Mutating a nanobody against a metal-dependent hydrolase

The target is a metal-dependent hydrolase, possibly just one domain of it: MKLKPLGIGSAFNSQEYGNNSWYFLKNNKIFIIDCGSTVFNTFKEKGLDKYESVNVIITHLHTDHIGSLGTLIEYLFYVKGLKPDIITDIHLKKIYVHY

The starting nanobody (VHH), numbered sequentially along its chain, as is the target: QVQLVESGGRLVQTGGSLRLSCAASGDTFNIFSVGWFRQAPGKEREFVAAIRRSGDILYYADSVAGRFTISRDNAKNTVALQMNSLKPEDTAIYYCAALKILSSSLWRAYWGQGTQVTVSS

The predicted pose of the binder on its target:
């Protein structure tokens, strides 16, 4: 298993380096670690929407880790006909109240 | 725990217009996106249009872009699909779907029962 970058920036330099996010492949499934505001666009640019099993691991509630998660779910569901899995012990309900 | 009810489907002539409505009830607070799908006889269900809860992000399938408009009515807790310049190939059962984040870190799609739209030549 090898981690590959989707973004290497911090919360304050994400414009240049993307929000900090990584992915790995296992058993023909893609696992994405965090989904900050820049991550969805990079996911599409790298053609990673070719995988039929998309799994998103969320480590923090900050916007630089979840800022494009809703867009990713919408794209995968409406455009690709997929139901991504979200893996976290964090209660996402509180965040999506404001979405 | 979410109920969706579509309304407004009927028979219309080619070139006509029709407005569909999707009313949500129950635990609607964490719904973040609502969309329309359609299914013609013998075909797979296909995406039509969707709108984010904020109202500022909209999606349309290429086959309906420029003819259909999705909108929210926050006062009525409904999502509407305005369908203009209707064609026979728009004939289908139209379903609304709501995407909701659950408190257990799951998300789910809820579906309505559908409303029939028939476009005659």
């Amino acid at each position: 298993m090898k981690l590959k970058p989707l973004g290497i920036g911090s919360a304050f330099n994400s414009q240049e380096y993307g929000n900090n996010s990584w992915y790995f492949l296992k058993n023909n499934k893609i696992f994405i670690i965090d989904c900050g505001s820049t991550v969805f666009n990079t996911f599409k640019e790298k053609g990673l929407d070719k995988y039929e099993s998309v799994n998103v691991i969320i480590t923090h509630l900050h916007t630089d880790h979840i800022g494009s998660l809703g867009t990713l779910i919408e794209y995968l569901f409406y455009v690709k006909g997929l139901k991504p899995d979200i893996i976290t012990d964090i209660h996402l309900k509180k965040i999506y109240v404001h979405y | 725990q979410v109920q969706l009810v579509e309304s407004g489907g009927r028979l219309v002539q080619t070139g006509g217009s029709l407005r569909l409505s999707c009313a949500a009830s129950g635990d609607t607070f964490n719904i973040f996106s609502v969309g329309w799908f359609r299914q013609a006889p013998g075909k797979e269900r296909e995406f039509v249009a969707a709108i984010r809860r904020s109202g500022d992000i909209l999606y349309y399938a290429d086959s309906v872009a420029g003819r259909f408009t999705i909108s929210r009515d926050n006062a009525k807790n409904t999502v509407a699909l305005q369908m203009n310049s209707l064609k026979p190939e728009d004939t289908a059962i139209y379903y609304c779907a709501a995407l909701k984040i659950l408190s257990s870190s799951l998300w789910r799609a809820y579906w309505g029962q559908g409303t029939q739209v028939t476009v005659s030549s």

Every structure and binding effect here is computed from predicted complexes rather than measured.

1. The first candidate carries L99K, L102Y and S105Y, and predicted affinity falls sharply against the starting design. In the binder's CDR3, Leu99 originally rests against target Phe77 and Tyr78, while Leu102 and Ser105 only graze the surface. The mutant has no reliable pose. Putting a charge against those aromatic rings is a plausible cost, though the bulky tyrosines could also contribute.

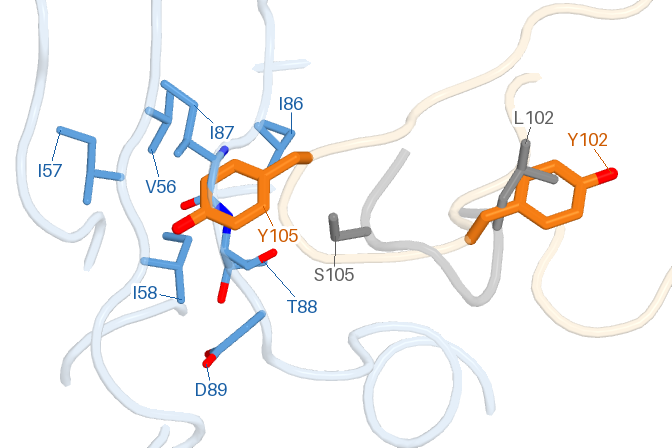
S105Y and L102Y near target Ile86 and Thr88, with old side chains gray, new ones orange and target residues blue. The close-ups each come from a single predicted structure, whose polar contacts are dashed; some don't hold up in repeat predictions, and the text doesn't count them.

2. F32P, R52K and S54Y together are expected to reduce affinity greatly. Binder Phe32 in CDR1 normally meets target Ile73, Tyr96 and Tyr99. Binder Arg52 in CDR2 forms a salt bridge with target Glu74 and hydrogen bonds to Thr71 and Tyr99. The candidate cannot be placed confidently, but proline removes an aromatic surface, and lysine probably cannot reproduce arginine's spread of hydrogen bonds.

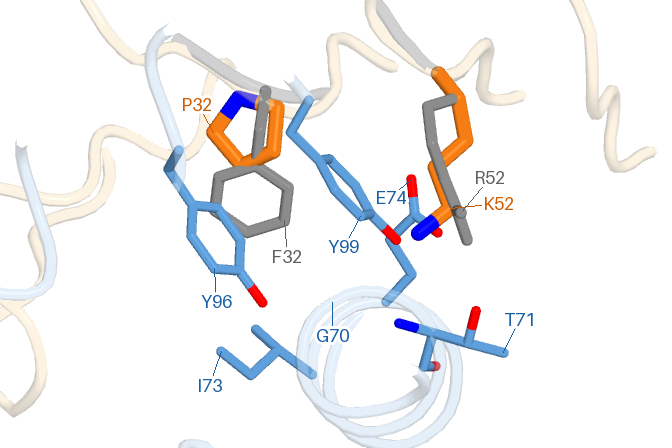
R52K and F32P beside target Thr71, Ile73, Glu74 and Tyr99.

3. With R52T, L99R and A109S, predicted affinity drops steeply. No dependable pose emerges, so the explanation rests on the old contacts. Threonine cannot keep the salt bridge to target Glu74, and binder Leu99 and Ala109, which both lie against target Phe77, become charged and polar respectively. Any of these changes could be responsible.

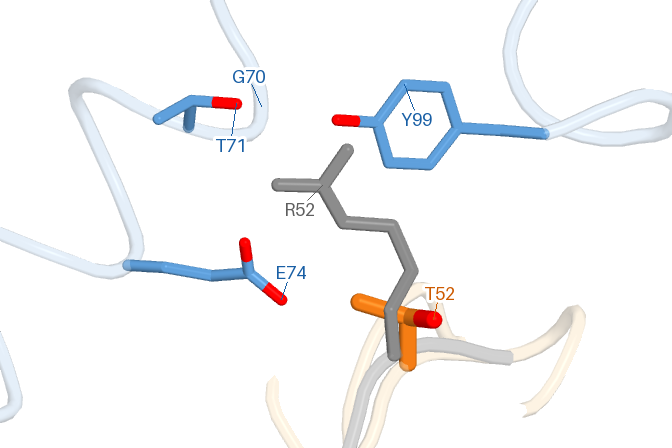
R52T near target Thr71, Glu74 and Tyr99.

4. Next come I101H, S105R and W107R, for a large fall in predicted affinity. In the incumbent, binder Ile101 contacts target Leu92, Lys93 and Tyr96. Binder Trp107 lies among target Ile73, Phe77, Lys83 and Pro84, and hydrogen bonds to the Pro84 backbone. These largely nonpolar surroundings probably suit the polar replacements poorly, although there is no trustworthy pose to inspect.

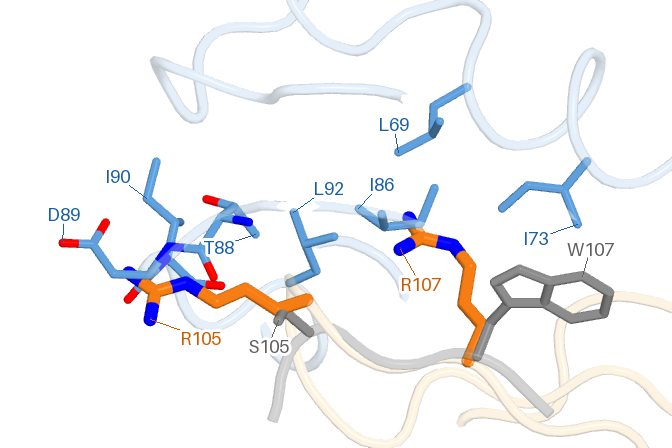
W107R and S105R with target Ile73, Ile86 and Thr88.

5. This candidate combines Y59E, I101F and S105G, and predicted affinity rises. The binder shifts, and its Phe101 sits against target Leu69, Gly70 and Ile73, a different patch from the one isoleucine used. Binder Leu106 gains contact with target Ile86, while Gly105 only skims the surface. Binder Glu59 gives up the tyrosine's hydrogen bond to target Glu74, and CDR1 loses contacts with target Lys93, Tyr96 and Val97. A ring on a nonpolar helix face is an appealing explanation, but no mutation is tested alone. All three carry forward in the new incumbent.

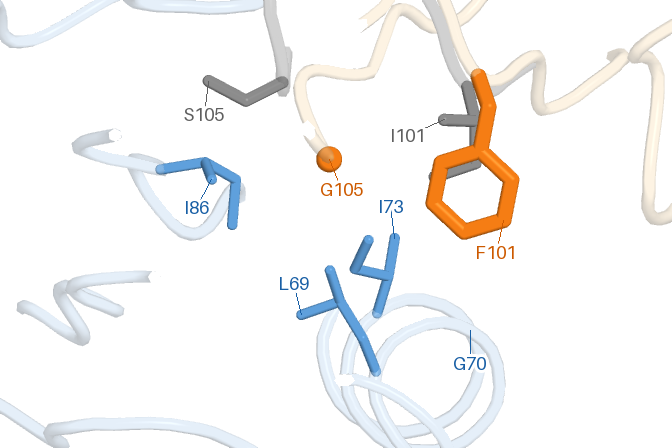
I101F and S105G beside target Leu69, Gly70, Ile73 and Ile86.

6. Predicted affinity after R52N, L99K and F101T falls far below the incumbent's. Asparagine cannot form the salt bridge to target Glu74, lysine brings charge to the site beside target Phe77 and Tyr78, and threonine offers target Leu69 and Ile73 much less surface. These are inferred costs, since the candidate's placement is uncertain.

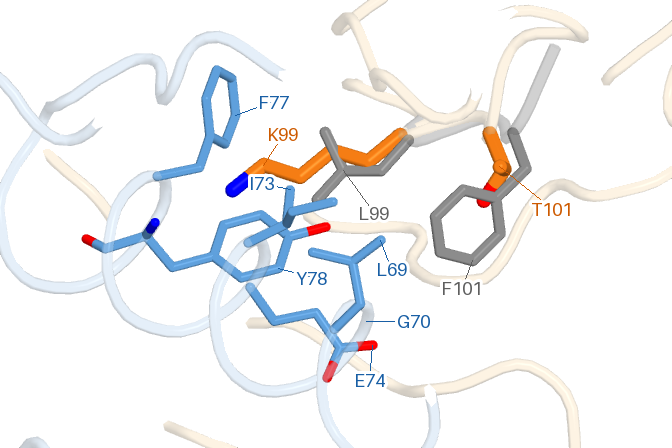
L99K and F101T near target Leu69, Ile73, Phe77 and Tyr78.

7. V34G, R52Y and F101R are expected to reduce affinity severely. Binder Tyr52 still touches target Thr71 and Glu74, but without arginine's hydrogen bond or salt bridge, and binder Arg101 finds no stable partner. The nanobody moves, and its Phe32 leaves target Ile73 and Glu74. New contacts, including a salt bridge from binder Glu59 to target Lys44, apparently fail to compensate.

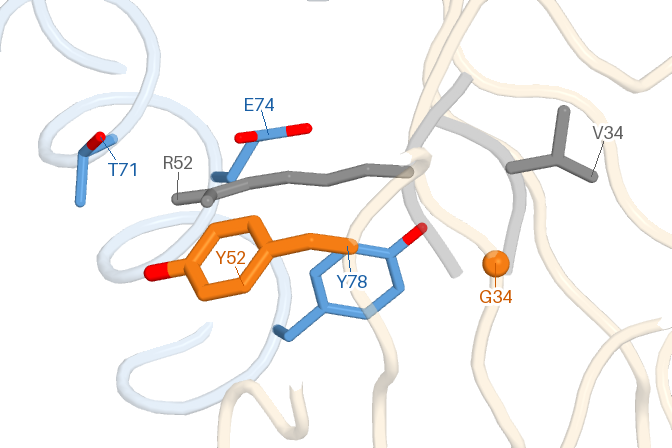
R52Y and V34G with target Thr71, Glu74 and Tyr78.

8. When CDR3 takes S104W, G105D and W107Y, predicted affinity falls. Binder Trp104 extends beyond serine's reach to target Ile58, Leu92 and Tyr96, and binder Asp105 pairs with target Lys93. However, binder Tyr107, while keeping the hydrogen bond to target Pro84, loses Phe77, Lys83 and Ile86. CDR1 also loses packing against target Ile73 and Glu74. The added contacts seem worth less than those surrendered.

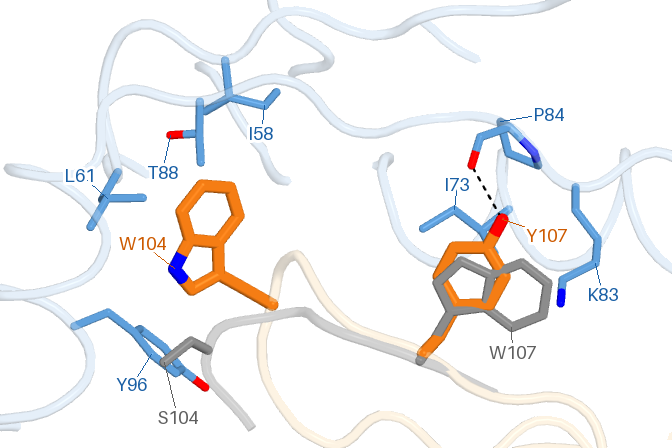
S104W and W107Y among target Ile58, Leu61, Ile73 and Pro84.

9. The combination of S33N, L106M and R108K lowers predicted affinity greatly. Binder Ser33 hydrogen bonds to target Glu74 and Tyr78, whereas asparagine keeps only the Glu74 bond. Binder Met106 merely brushes target Ile86, and binder position 108 has no lasting contact before or after. The pose changes and other packing is lost, perhaps because asparagine is too large for serine's place.

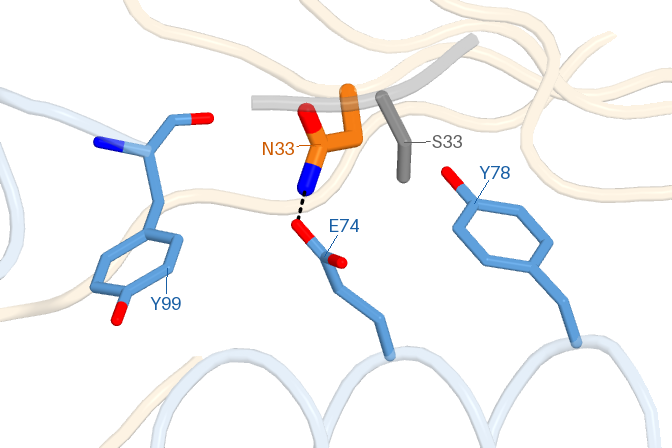
S33N beside target Glu74, Tyr78 and Tyr99.

10. Pairing L58F with L106M is expected to enhance affinity. In CDR2, Leu58 already touches target Glu74 and Tyr78, and phenylalanine extends that contact to Tyr75 and Val79 as the pose adjusts. Binder Met106 again has little contact, where leucine lay against target Ile86 and Thr88. The broader aromatic packing is thus the likelier source of the gain, though it is not isolated. This candidate becomes the incumbent, with both mutations.

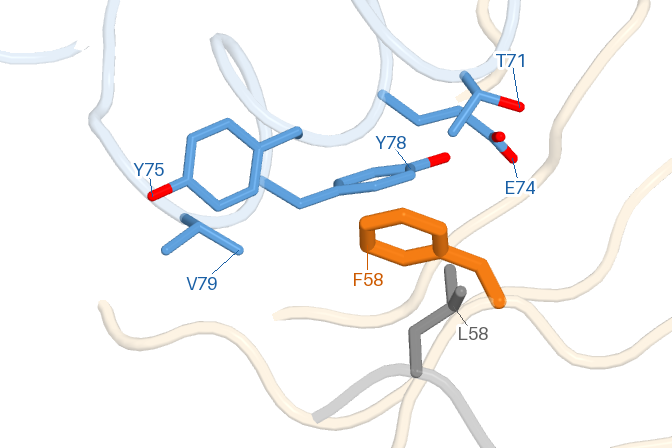
L58F with target Glu74, Tyr75, Tyr78 and Val79.

11. With S33A and F101T, predicted affinity falls a long way. Alanine lacks the hydroxyl that binder Ser33 offers target Glu74 and Tyr78. Threonine replaces a ring that, in this incumbent, contacts target Leu69, Ile73, Ile95 and Tyr99. Either loss could matter, and no convincing pose is available to distinguish them.

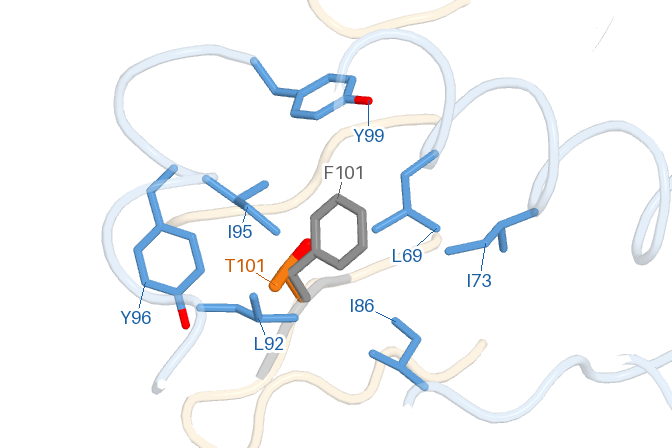
F101T near target Leu69, Ile73, Ile95 and Tyr99.

12. S104W and G105D, this time with binder Trp107 retained, are expected to reduce affinity. Binder Trp104 reaches target Leu61 and Ile66, where serine had no steady partner. Binder Asp105 touches target Thr88 but lacks the salt bridge seen in candidate 8. The contacts do not explain the decline, though losing glycine's flexibility might.

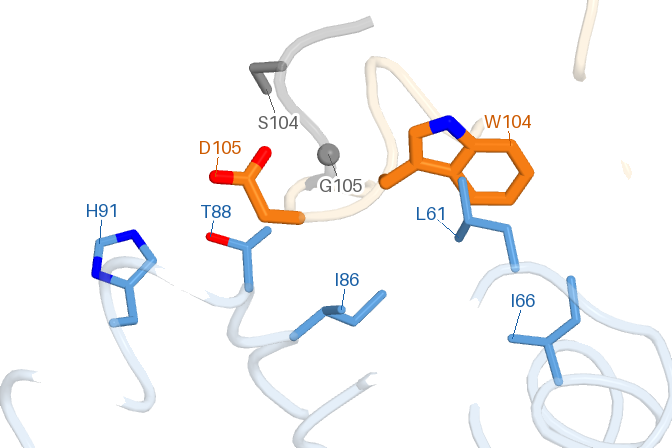
S104W and G105D beside target Leu61, Ile66 and Thr88.

13. F29W, F32S and R52S bring a steep fall in predicted affinity. The binder repositions: its residue 29 moves from target Tyr96 to Ile73, Glu74, Phe77 and Tyr78, and its Ser32 ends up at target Ile86. The bonds from binder Arg52 disappear, as does the backbone hydrogen bond from binder Gly35 to target Tyr78. Tryptophan's new contacts seem to come within a poorer overall arrangement.

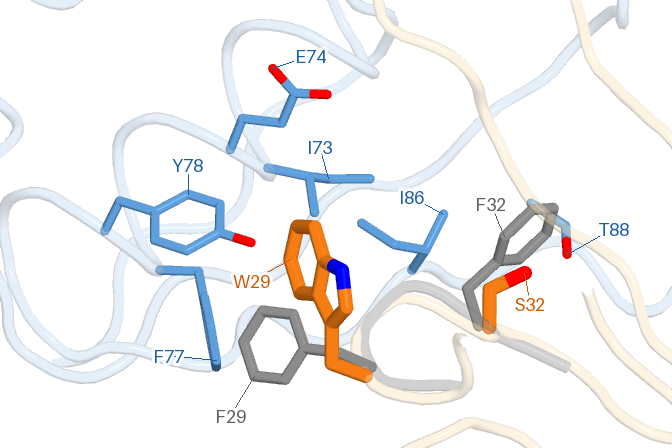
F32S and F29W with target Ile73, Phe77, Tyr78 and Ile86.

14. For R53L with G105Y, predicted affinity falls. Binder Arg53 only grazes target Tyr99, and leucine loses even that. Binder Tyr105 lies against target Leu61, Ile86 and Thr88, making more contact than glycine did, so the contacts give no clear cause. A loop that prefers glycine is possible, but so is a role for arginine's charge.

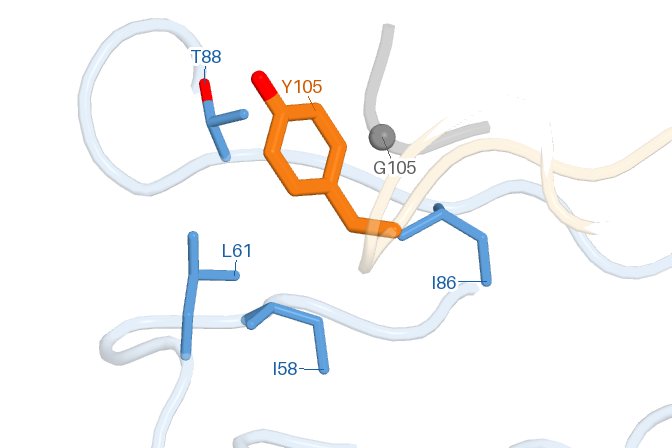
G105Y near target Leu61, Ile86 and Thr88.

15. In CDR1, F29S and F32Y are expected to reduce affinity substantially. Binder Ser29 loses the ring's contact with target Tyr96, and binder Tyr32 keeps target Gly70 but trades Ile73 for Glu74. Binder Phe101 also comes away from target Leu69 and Ile73. This suggests that the CDR1 phenylalanines help sustain nonpolar packing beyond their own contacts.

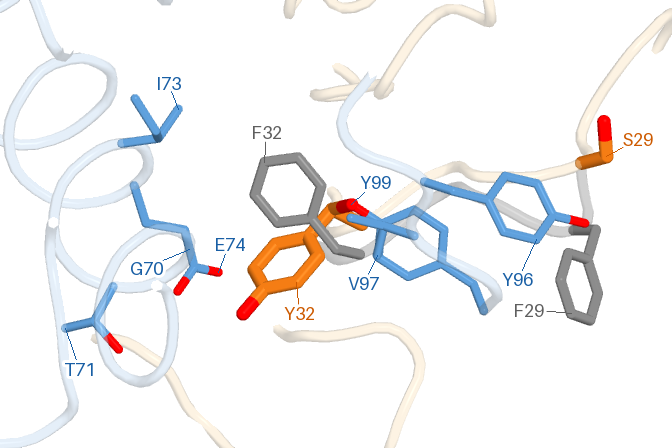
F32Y and F29S beside target Gly70, Ile73, Glu74 and Tyr96.

16. F101W with G105N leaves predicted affinity about the same, and the incumbent stays. Binder Trp101 keeps target Leu69, Ile73 and Ile95, adding Gly70 and Leu92 while losing Tyr99. Binder Asn105 makes no consistent contact. The patch appears to accept a larger ring, although the two mutations could be offsetting each other.

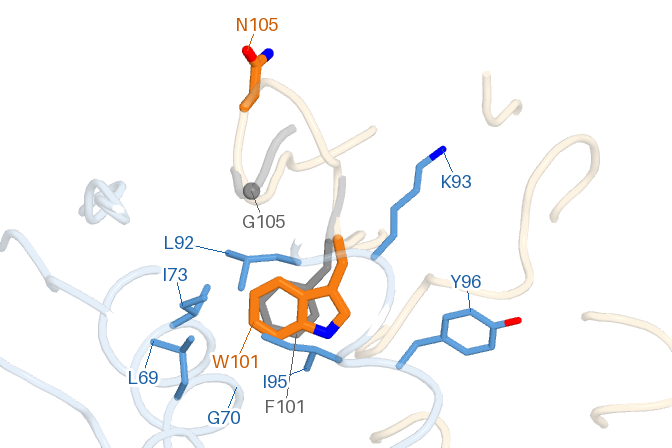
F101W and G105N with target Leu69, Ile73, Leu92 and Ile95.

The best design overall is candidate 10, which carries L58F, Y59E, I101F, S105G and L106M. Its predicted affinity exceeds the starting design's, and its interface is modelled with moderate confidence.

Final sequence: QVQLVESGGRLVQTGGSLRLSCAASGDTFNIFSVGWFRQAPGKEREFVAAIRRSGDIFEYADSVAGRFTISRDNAKNTVALQMNSLKPEDTAIYYCAALKFLSSGMWRAYWGQGTQVTVSS

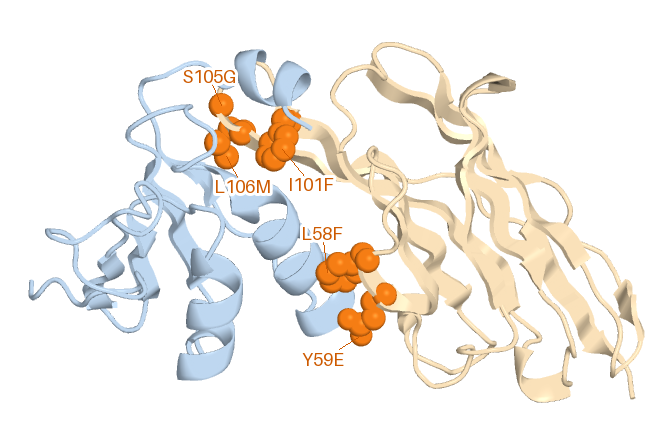
The final complex, with the target pale blue, the binder pale orange and side chains that differ from the start as orange spheres.

The predictions favor a binder that covers the target's helical surface from Leu69 to Val79 with nonpolar side chains while supplying polar partners for Glu74. Those partners are binder Arg52, which also bonds to target Thr71, and the small Ser33, which also bonds to target Tyr78. Binder Leu99, Ala109 and the framework's Phe37, Phe47 and Trp111 surround the target's Phe77 and Tyr78 pair. Elsewhere on the binder, the favored choices are phenylalanine at 29, 32 and 58, phenylalanine or perhaps tryptophan at 101, and tryptophan at 107.

The predictions argue against replacing binder Arg52, even with lysine, changing Ser33, or putting charged or small polar side chains at 99, 101 or 107. Extra bulk at binder positions 104 and 105 adds contacts without a predicted gain. Because every candidate changes several residues, each of these preferences remains an inference.